# Reading the interface of a minibinder against a molluscan profilin-1-like protein

The starting design is a 72-residue minibinder that lays its second and third helices against a mostly helical surface of its target, a profilin-1-like protein from Mollusca.

Target: MSAKQTPTWEQYICALLEKGYVTRAAICSIKDGKRWAASPGFDVTAAEVMAIAAGFEDCGAKLREDGLCVGCAQYTLTRVNSTTMVGRSAASGSGCVIYRCCSCFVIGVYEDCACAGGCYNIITRMGDFLRYDGY

Starting design: PSEKKKKLKEKLAEMMELLKENKNSKFYEIVKHFVKKFQKLLKASDDDDFDFDADFMMSKLDFFKDIMEDKQ

Backbone model:
Amino acid sequence: MSAKQTPTWEQYICALLEKGYVTRAAICSIKDGKRWAASPGFDVTAAEVMAIAAGFEDCGAKLREDGLCVGCAQYTLTRVNSTTMVGRSAASGSGCVIYRCCSCFVIGVYEDCACAGGCYNIITRMGDFLRYDGY
Amino acid sequence: PSEKKKKLKEKLAEMMELLKENKNSKFYEIVKHFVKKFQKLLKASDDDDFDFDADFMMSKLDFFKDIMEDKQ
């Protein structure tokens, strides 16, 4: 039996991490917030994902008040549009990028502000490929 | 449209060669999947599919080329 040609969610996580811009990554269901896959120790909760989902619907209003929580880390929401949400921690230089596909979020964390651009590019481009693939 | 299809065919062939050179990349299976998907769409467009967007596919393949050639 020839190997399945559709990449696994774990393969997507490994690819997101390979270049070092993204230090933690997860792919989570929009419907119920469950993690389809995540890098080791990246404990994005369903509650966090559902708050992110709501944030896309209210243009970030509540998340700007309460803070953007991802994997038990808190960020200041700096950008949200129909596909992309970005958070930053000025104190640590870290941040996160979240891309909304049709059925899932692609989530990445960078730990150094110099990696923010690379993280953004990888997360949004890979998310766009997942969206194209029907997710 | 014929010139754009020719360019896309050439780009897909280039991507297949890049895959042969980069079998250890964590992007290998992902790039392979999308290259094959685009090859199928290119073949189907010969059946009068006028919504074909070769520039869109070229842009996506350029990203994969850049990421696979990046040795950081």

Binder helix 2 brings Phe27 and Ile30 to target Met126, and Phe34 to target Phe129 and Tyr132. Binder Lys37 and Lys60 form salt bridges with target Asp133 and Asp128, respectively. Nothing here is measured: the structures are predictions, and each effect on binding is a computed judgment of the modelled interface. Each mutant is built from and compared with the reference, the best design so far.

## 1. Positions 26, 34 and 60

What follows from changing lysine 26 to methionine, phenylalanine 34 to tyrosine and lysine 60 to glutamate?

Computed binding goes down sharply, and the starting design remains the reference. Met26 adds contact with target Ala15, and Tyr34 hydrogen-bonds to target Tyr12. Glu60 pairs with target Arg125 but sits near the like-charged Asp128. Repulsion may contribute, though no substitution is isolated.

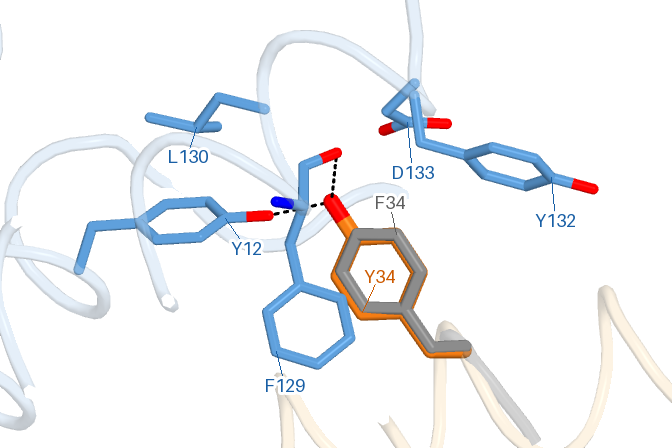
Phenylalanine 34 (gray) to tyrosine (orange), with target Tyr12, Phe129, Tyr132 and Asp133 (blue). These views use one predicted model apiece and draw its polar contacts as dashes; some don't hold up in repeat predictions, and the text doesn't count them.

## 2. Position 30

Does shortening isoleucine 30 to valine matter?

It is predicted to be tolerated, and the reference stands. Valine is one carbon smaller but still touches target Pro7, Tyr12 and Met126, so either branched side chain appears to suit this nonpolar patch.

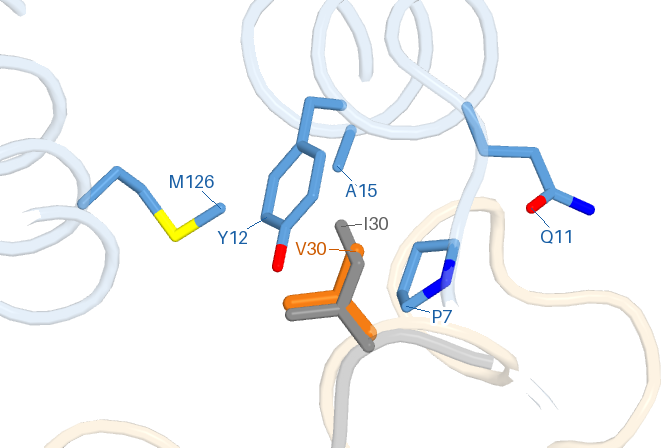
Isoleucine 30 to valine, near target Pro7, Tyr12 and Met126.

## 3. Positions 26, 30 and 60

How do lysine 26 to serine, isoleucine 30 to valine and lysine 60 to glutamine fare together?

They are predicted to strengthen binding, and this mutant becomes the reference. Ser26 hydrogen-bonds to target Glu18 through its side chain, where lysine uses its backbone. Gln60 trades the salt bridge to target Asp128 for hydrogen bonds to the side chain and backbone of target Arg125, which binder Ser59 also engages. Since Val30 alone is neutral, the polar substitutions are the likelier contributors.

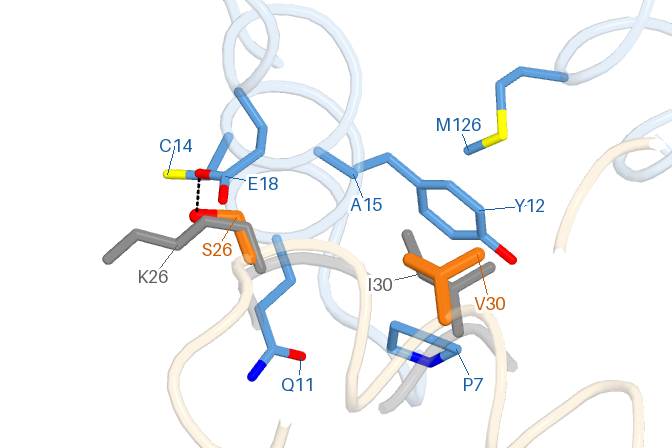
Isoleucine 30 to valine and lysine 26 to serine, with target Pro7, Tyr12, Cys14, Glu18 and Met126.

## 4. Positions 27, 34 and 57

What about phenylalanine 27 to serine, phenylalanine 34 to tyrosine and methionine 57 to leucine?

The predicted effect is strongly negative, so none is kept. Ser27 hydrogen-bonds to target Glu18, while binder Ser26 loses that bond. Tyr34 gains hydrogen bonds, and Leu57 loses methionine's faint contact with target Tyr132. The new polar contacts may not repay removing the Phe27 ring from beside target Ala15.

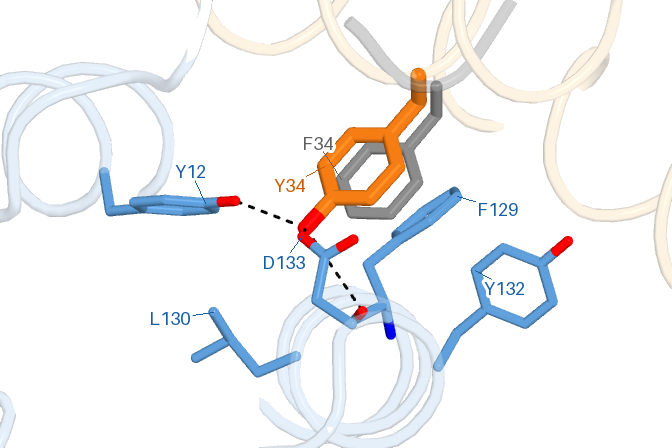
Phenylalanine 34 to tyrosine, among target Tyr12, Phe129, Tyr132 and Asp133.

## 5. Position 67

What does changing isoleucine 67 to leucine do?

Computed binding goes up, and Leu67 joins the reference. Both isomers lie against target Lys19 and Ile122 and bond to Lys19 through the backbone. Elsewhere, binder Phe27, His33 and Phe34 gain contacts with target Lys19, Thr6 and Tyr132, respectively, suggesting that leucine's different branching lets the helices settle better.

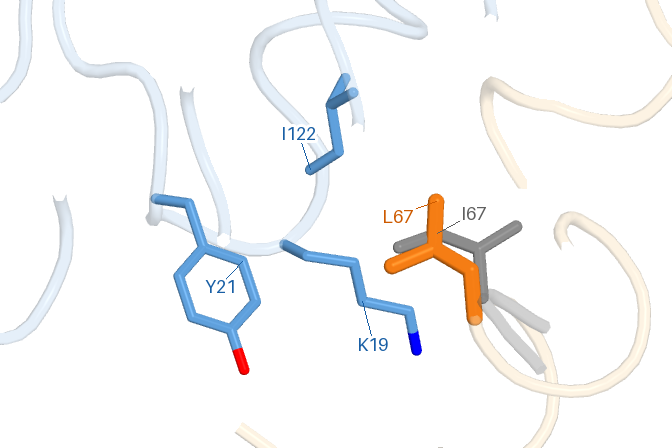
Isoleucine 67 to leucine, beside target Lys19, Tyr21 and Ile122.

## 6. Position 71

How does the design respond to changing lysine 71 to asparagine?

Computed binding holds steady, and the reference keeps lysine. Neither residue makes lasting contact with the target from this loop, which probably explains why the charge is dispensable.

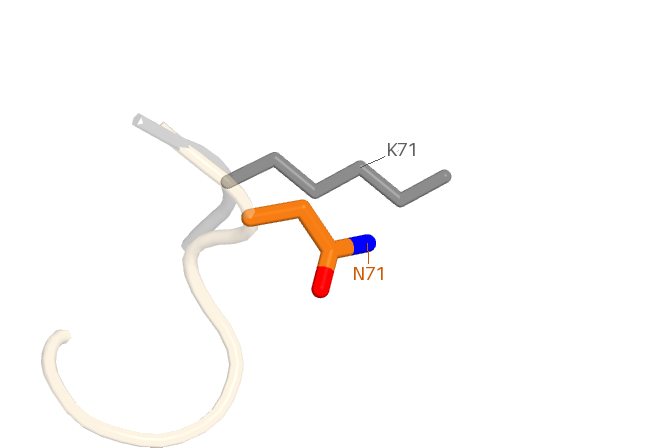
Lysine 71 to asparagine, with no target residue near enough to draw.

## 7. Position 66

What comes of lengthening aspartate 66 to glutamate?

The predicted effect is neutral, and aspartate stays. The substitution preserves the negative charge at a helix 3 position where neither side chain consistently reaches the target.

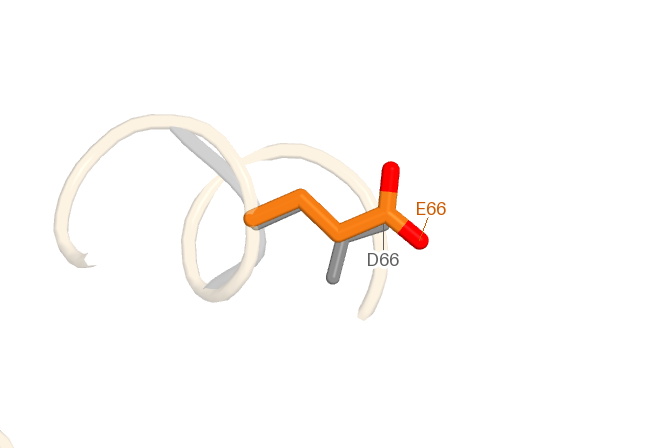
Aspartate 66 to glutamate, with no target residue in drawing range.

## 8. Positions 19, 34 and 42

What if the binder changes leucine 19 to valine, phenylalanine 34 to alanine and leucine 42 to isoleucine?

This mutant is predicted to bind more weakly and is set aside. Phe34 spans target Tyr12, Phe129, Tyr132 and Asp133, whereas alanine reaches only Phe129. Lost aromatic packing is a plausible cause, although the other substitutions, both off the interface, could affect the binder's fold.

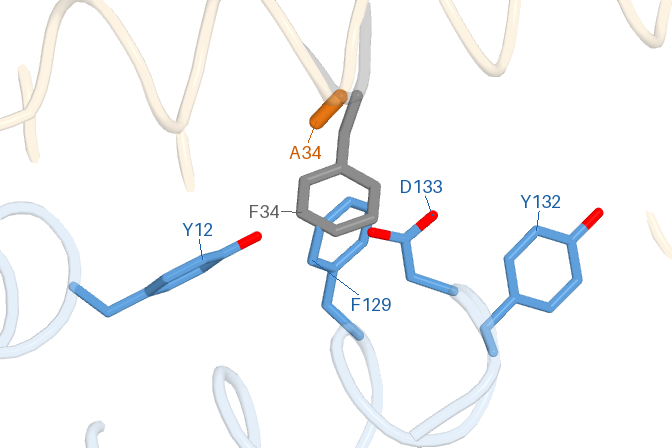
Phenylalanine 34 to alanine, facing target Tyr12, Phe129, Tyr132 and Asp133.

## 9. Position 30

What is the effect of valine 30 to asparagine?

It is predicted to be severely damaging, so valine remains. The mutant yields no reliable bound arrangement, leaving its contacts unknown. Valine nestles among target Pro7, Tyr12 and Met126, where a polar amide would presumably shed water without finding adequate hydrogen-bond partners.

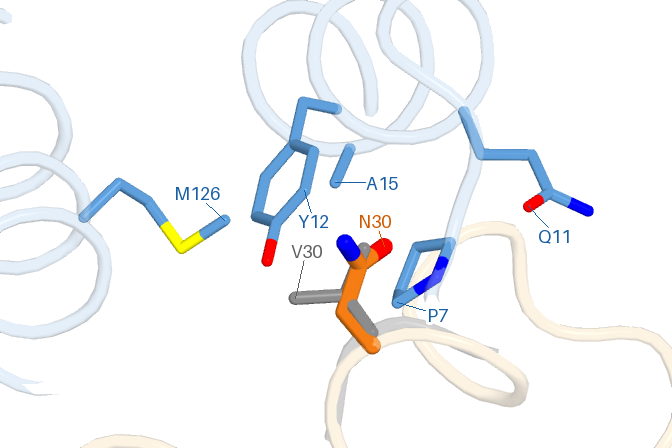
Valine 30 to asparagine, with target Pro7, Tyr12 and Met126.

## 10. Position 40

Does changing lysine 40 to aspartate make a difference?

The charge reversal is predicted to be tolerated, leaving the reference unchanged. Lysine has no persistent partner on the target, and aspartate only grazes target Lys4, so the position seems too peripheral for its charge to count.

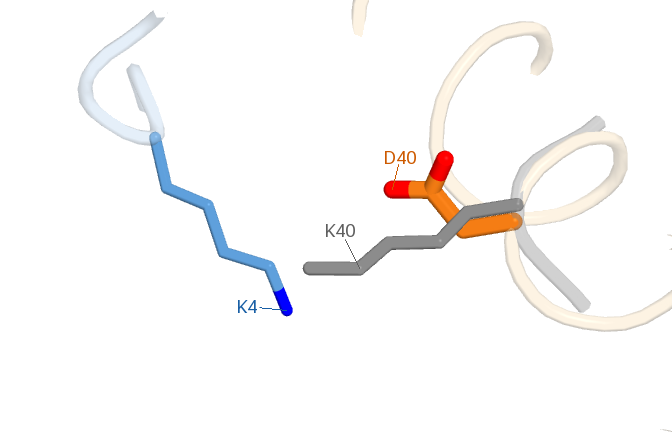
Lysine 40 to aspartate, near target Lys4.

## 11. Position 67

How does leucine 67 to phenylalanine compare?

Computed binding is about level, and leucine is retained. The ring keeps contact with target Lys19 and Ile122 and adds Tyr21, but the backbone hydrogen bond to Lys19 disappears. Gain and loss may cancel.

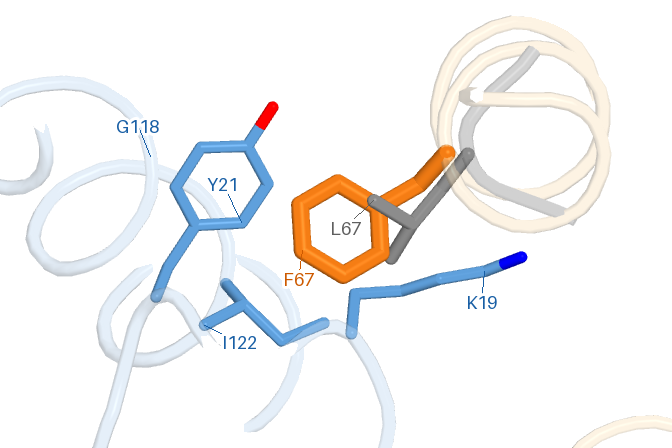
Leucine 67 to phenylalanine, beside target Lys19, Tyr21 and Ile122.

## 12. Positions 25, 29 and 56

What results from serine 25 to isoleucine, glutamate 29 to arginine and phenylalanine 56 to tyrosine?

The combination is predicted to weaken binding greatly and is dropped. Ile25 loses serine's light touch on target Glu18, Arg29 adds contact with target Pro7, and Tyr56 hydrogen-bonds to target Asp128. Binder Ser26, Phe34 and Gln60 each lose an interaction, hinting at a wider disturbance that cannot be assigned to one substitution.

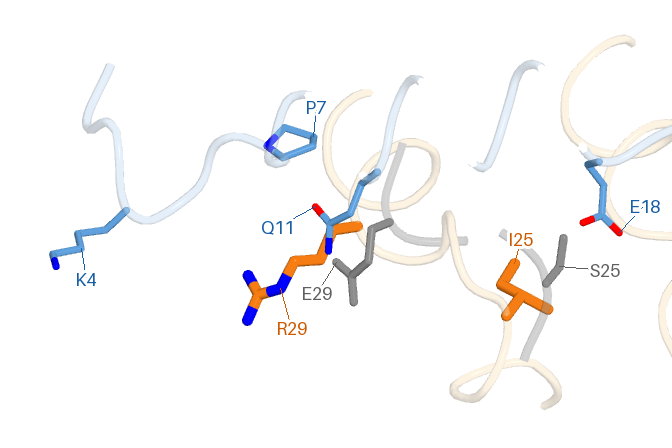
Glutamate 29 to arginine and serine 25 to isoleucine, with target Lys4, Pro7, Gln11 and Glu18.

## 13. Positions 56, 63 and 67

How does helix 3 respond to phenylalanine 56 to isoleucine, phenylalanine 63 to leucine and leucine 67 to valine?

Computed binding goes down steeply, and the reference holds. The mutant cannot be placed on the target with confidence. In the reference, Phe56 covers target Asp128 and Tyr132, Phe63 covers target Asn121, Ile122 and Arg125, and Leu67 meets target Lys19 and Ile122. Shrinking all three probably removes too much contact surface.

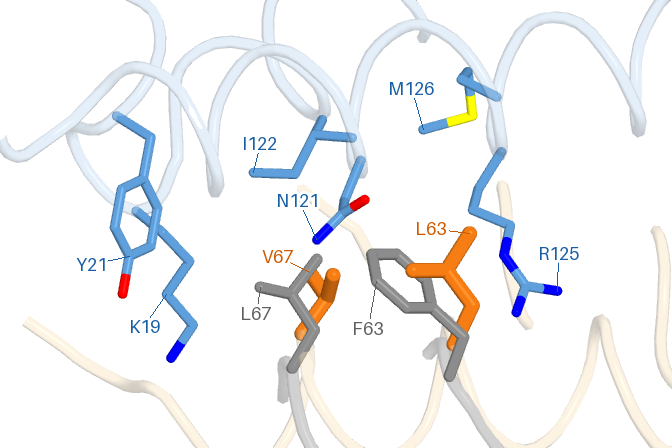
Leucine 67 to valine and phenylalanine 63 to leucine, overlaid on the reference pose with target Lys19, Asn121, Ile122 and Arg125.

## 14. Positions 37, 64 and 67

What happens with lysine 37 to tyrosine, phenylalanine 64 to methionine and leucine 67 to valine?

The mutant is predicted to bind far more weakly and is not adopted. Tyr37 forfeits the salt bridge to target Asp133. Met64 keeps target Phe129 but loses Arg125 and Met126, while Val67 retains only its backbone bond to target Lys19. Any of these losses could contribute.

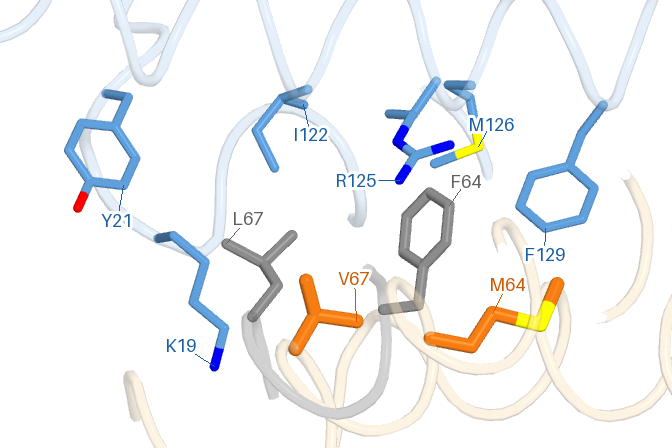
Leucine 67 to valine and phenylalanine 64 to methionine, with target Lys19, Ile122, Arg125, Met126 and Phe129.

## 15. Position 56

What does enlarging phenylalanine 56 to tryptophan do?

Predicted binding scarcely moves, so phenylalanine stays. Tryptophan still rests against target Asp128 and Tyr132 and also reaches Phe129. The site appears to have room for a larger ring without rewarding it.

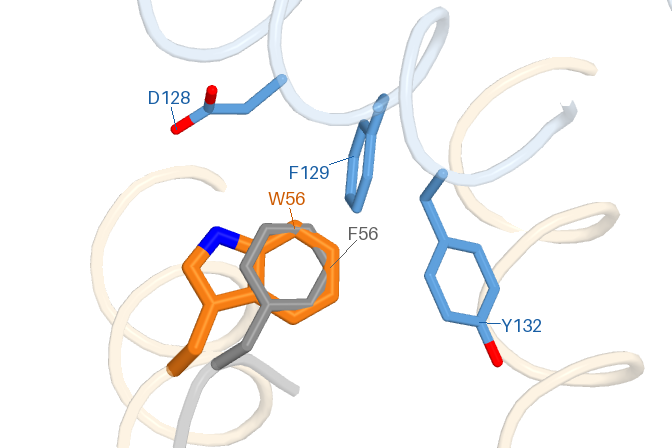
Phenylalanine 56 to tryptophan, against target Asp128, Phe129 and Tyr132.

## 16. Position 34

How does phenylalanine 34 to tyrosine behave alone?

It is predicted to be tolerated, and the reference keeps Phe34. The ring preserves its contacts, and tyrosine adds hydrogen bonds to target Tyr12, Asp133 and the Phe129 backbone, perhaps just repaying the cost of burying a hydroxyl. This suggests that mutants 1 and 4 suffer from their other substitutions or from the combinations, although their backgrounds differ.

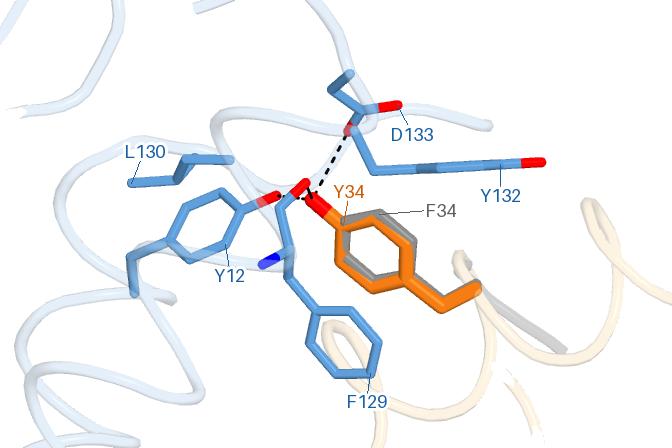
Phenylalanine 34 to tyrosine, surrounded by target Tyr12, Phe129, Tyr132 and Asp133.

## 17. Position 26

What follows from serine 26 to glutamine?

The predicted effect is large and negative, so serine is kept. Glutamine still touches target Cys14 and Glu18 but makes no hydrogen bond to Glu18. Serine's short side chain seems to place a donor where the longer, more flexible amide does not.

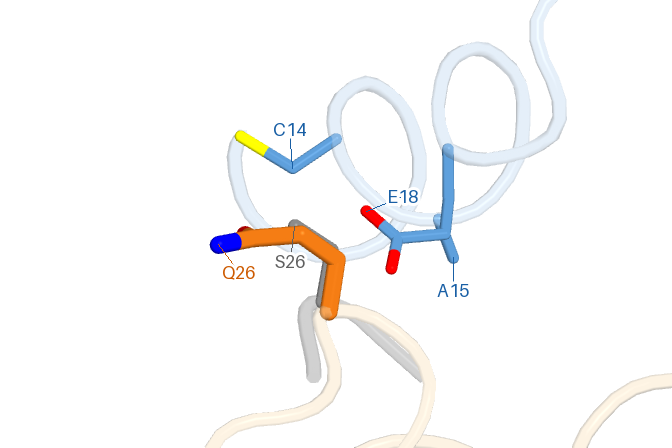
Serine 26 to glutamine, near target Cys14, Ala15 and Glu18.

## 18. Position 60

What happens on returning glutamine 60 to lysine?

This is predicted to weaken binding markedly, and glutamine remains. Lysine restores the salt bridge to target Asp128 but gives up the hydrogen bonds to target Arg125. A neutral amide apparently suits this spot between opposite charges better, which supports a role for Gln60 in mutant 3.

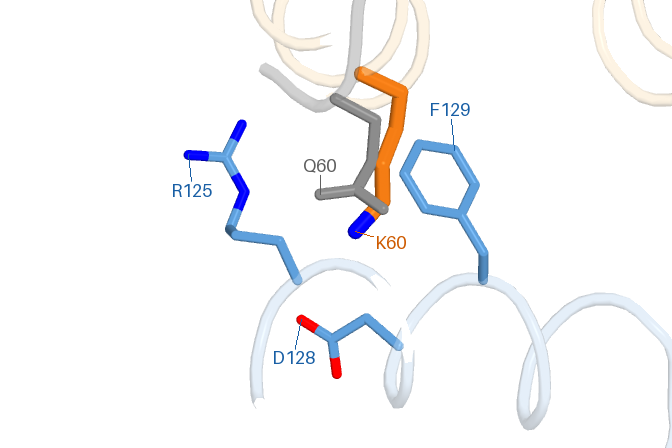
Glutamine 60 to lysine, with target Arg125, Asp128 and Phe129.

## The resulting design and what the target wants

The best design overall is mutant 5: PSEKKKKLKEKLAEMMELLKENKNSSFYEVVKHFVKKFQKLLKASDDDDFDFDADFMMSQLDFFKDLMEDKQ

It carries lysine 26 to serine, isoleucine 30 to valine, lysine 60 to glutamine and isoleucine 67 to leucine. It is predicted to bind much more tightly than the starting design, with a confidently modelled interface.

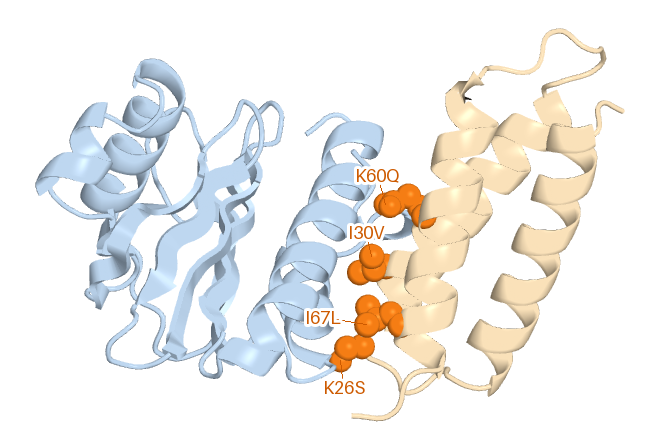
The whole final complex, with the target pale blue, the binder pale orange and side chains that differ from the start as orange spheres.

The predictions favor a nonpolar center. At binder position 30, that means valine or isoleucine against target Pro7, Tyr12 and Met126. At 34 and 56, aromatic rings suit the region around target Phe129 and Tyr132. At 67, leucine or phenylalanine fits beside target Lys19 and Ile122. Binder Phe27, Phe63 and Phe64 also look worth keeping, as does the Lys37 salt bridge to target Asp133, though that evidence comes only from combined substitutions.

Around this center, the predictions favor well-placed neutral hydrogen-bonding groups: binder Ser26 for target Glu18, and binder Gln60 for target Arg125. They disfavor asparagine at 30, glutamine at 26, lysine at 60 and shrinking several helix 3 contact residues together, while the substitutions tried at peripheral positions 40, 66 and 71 make little difference.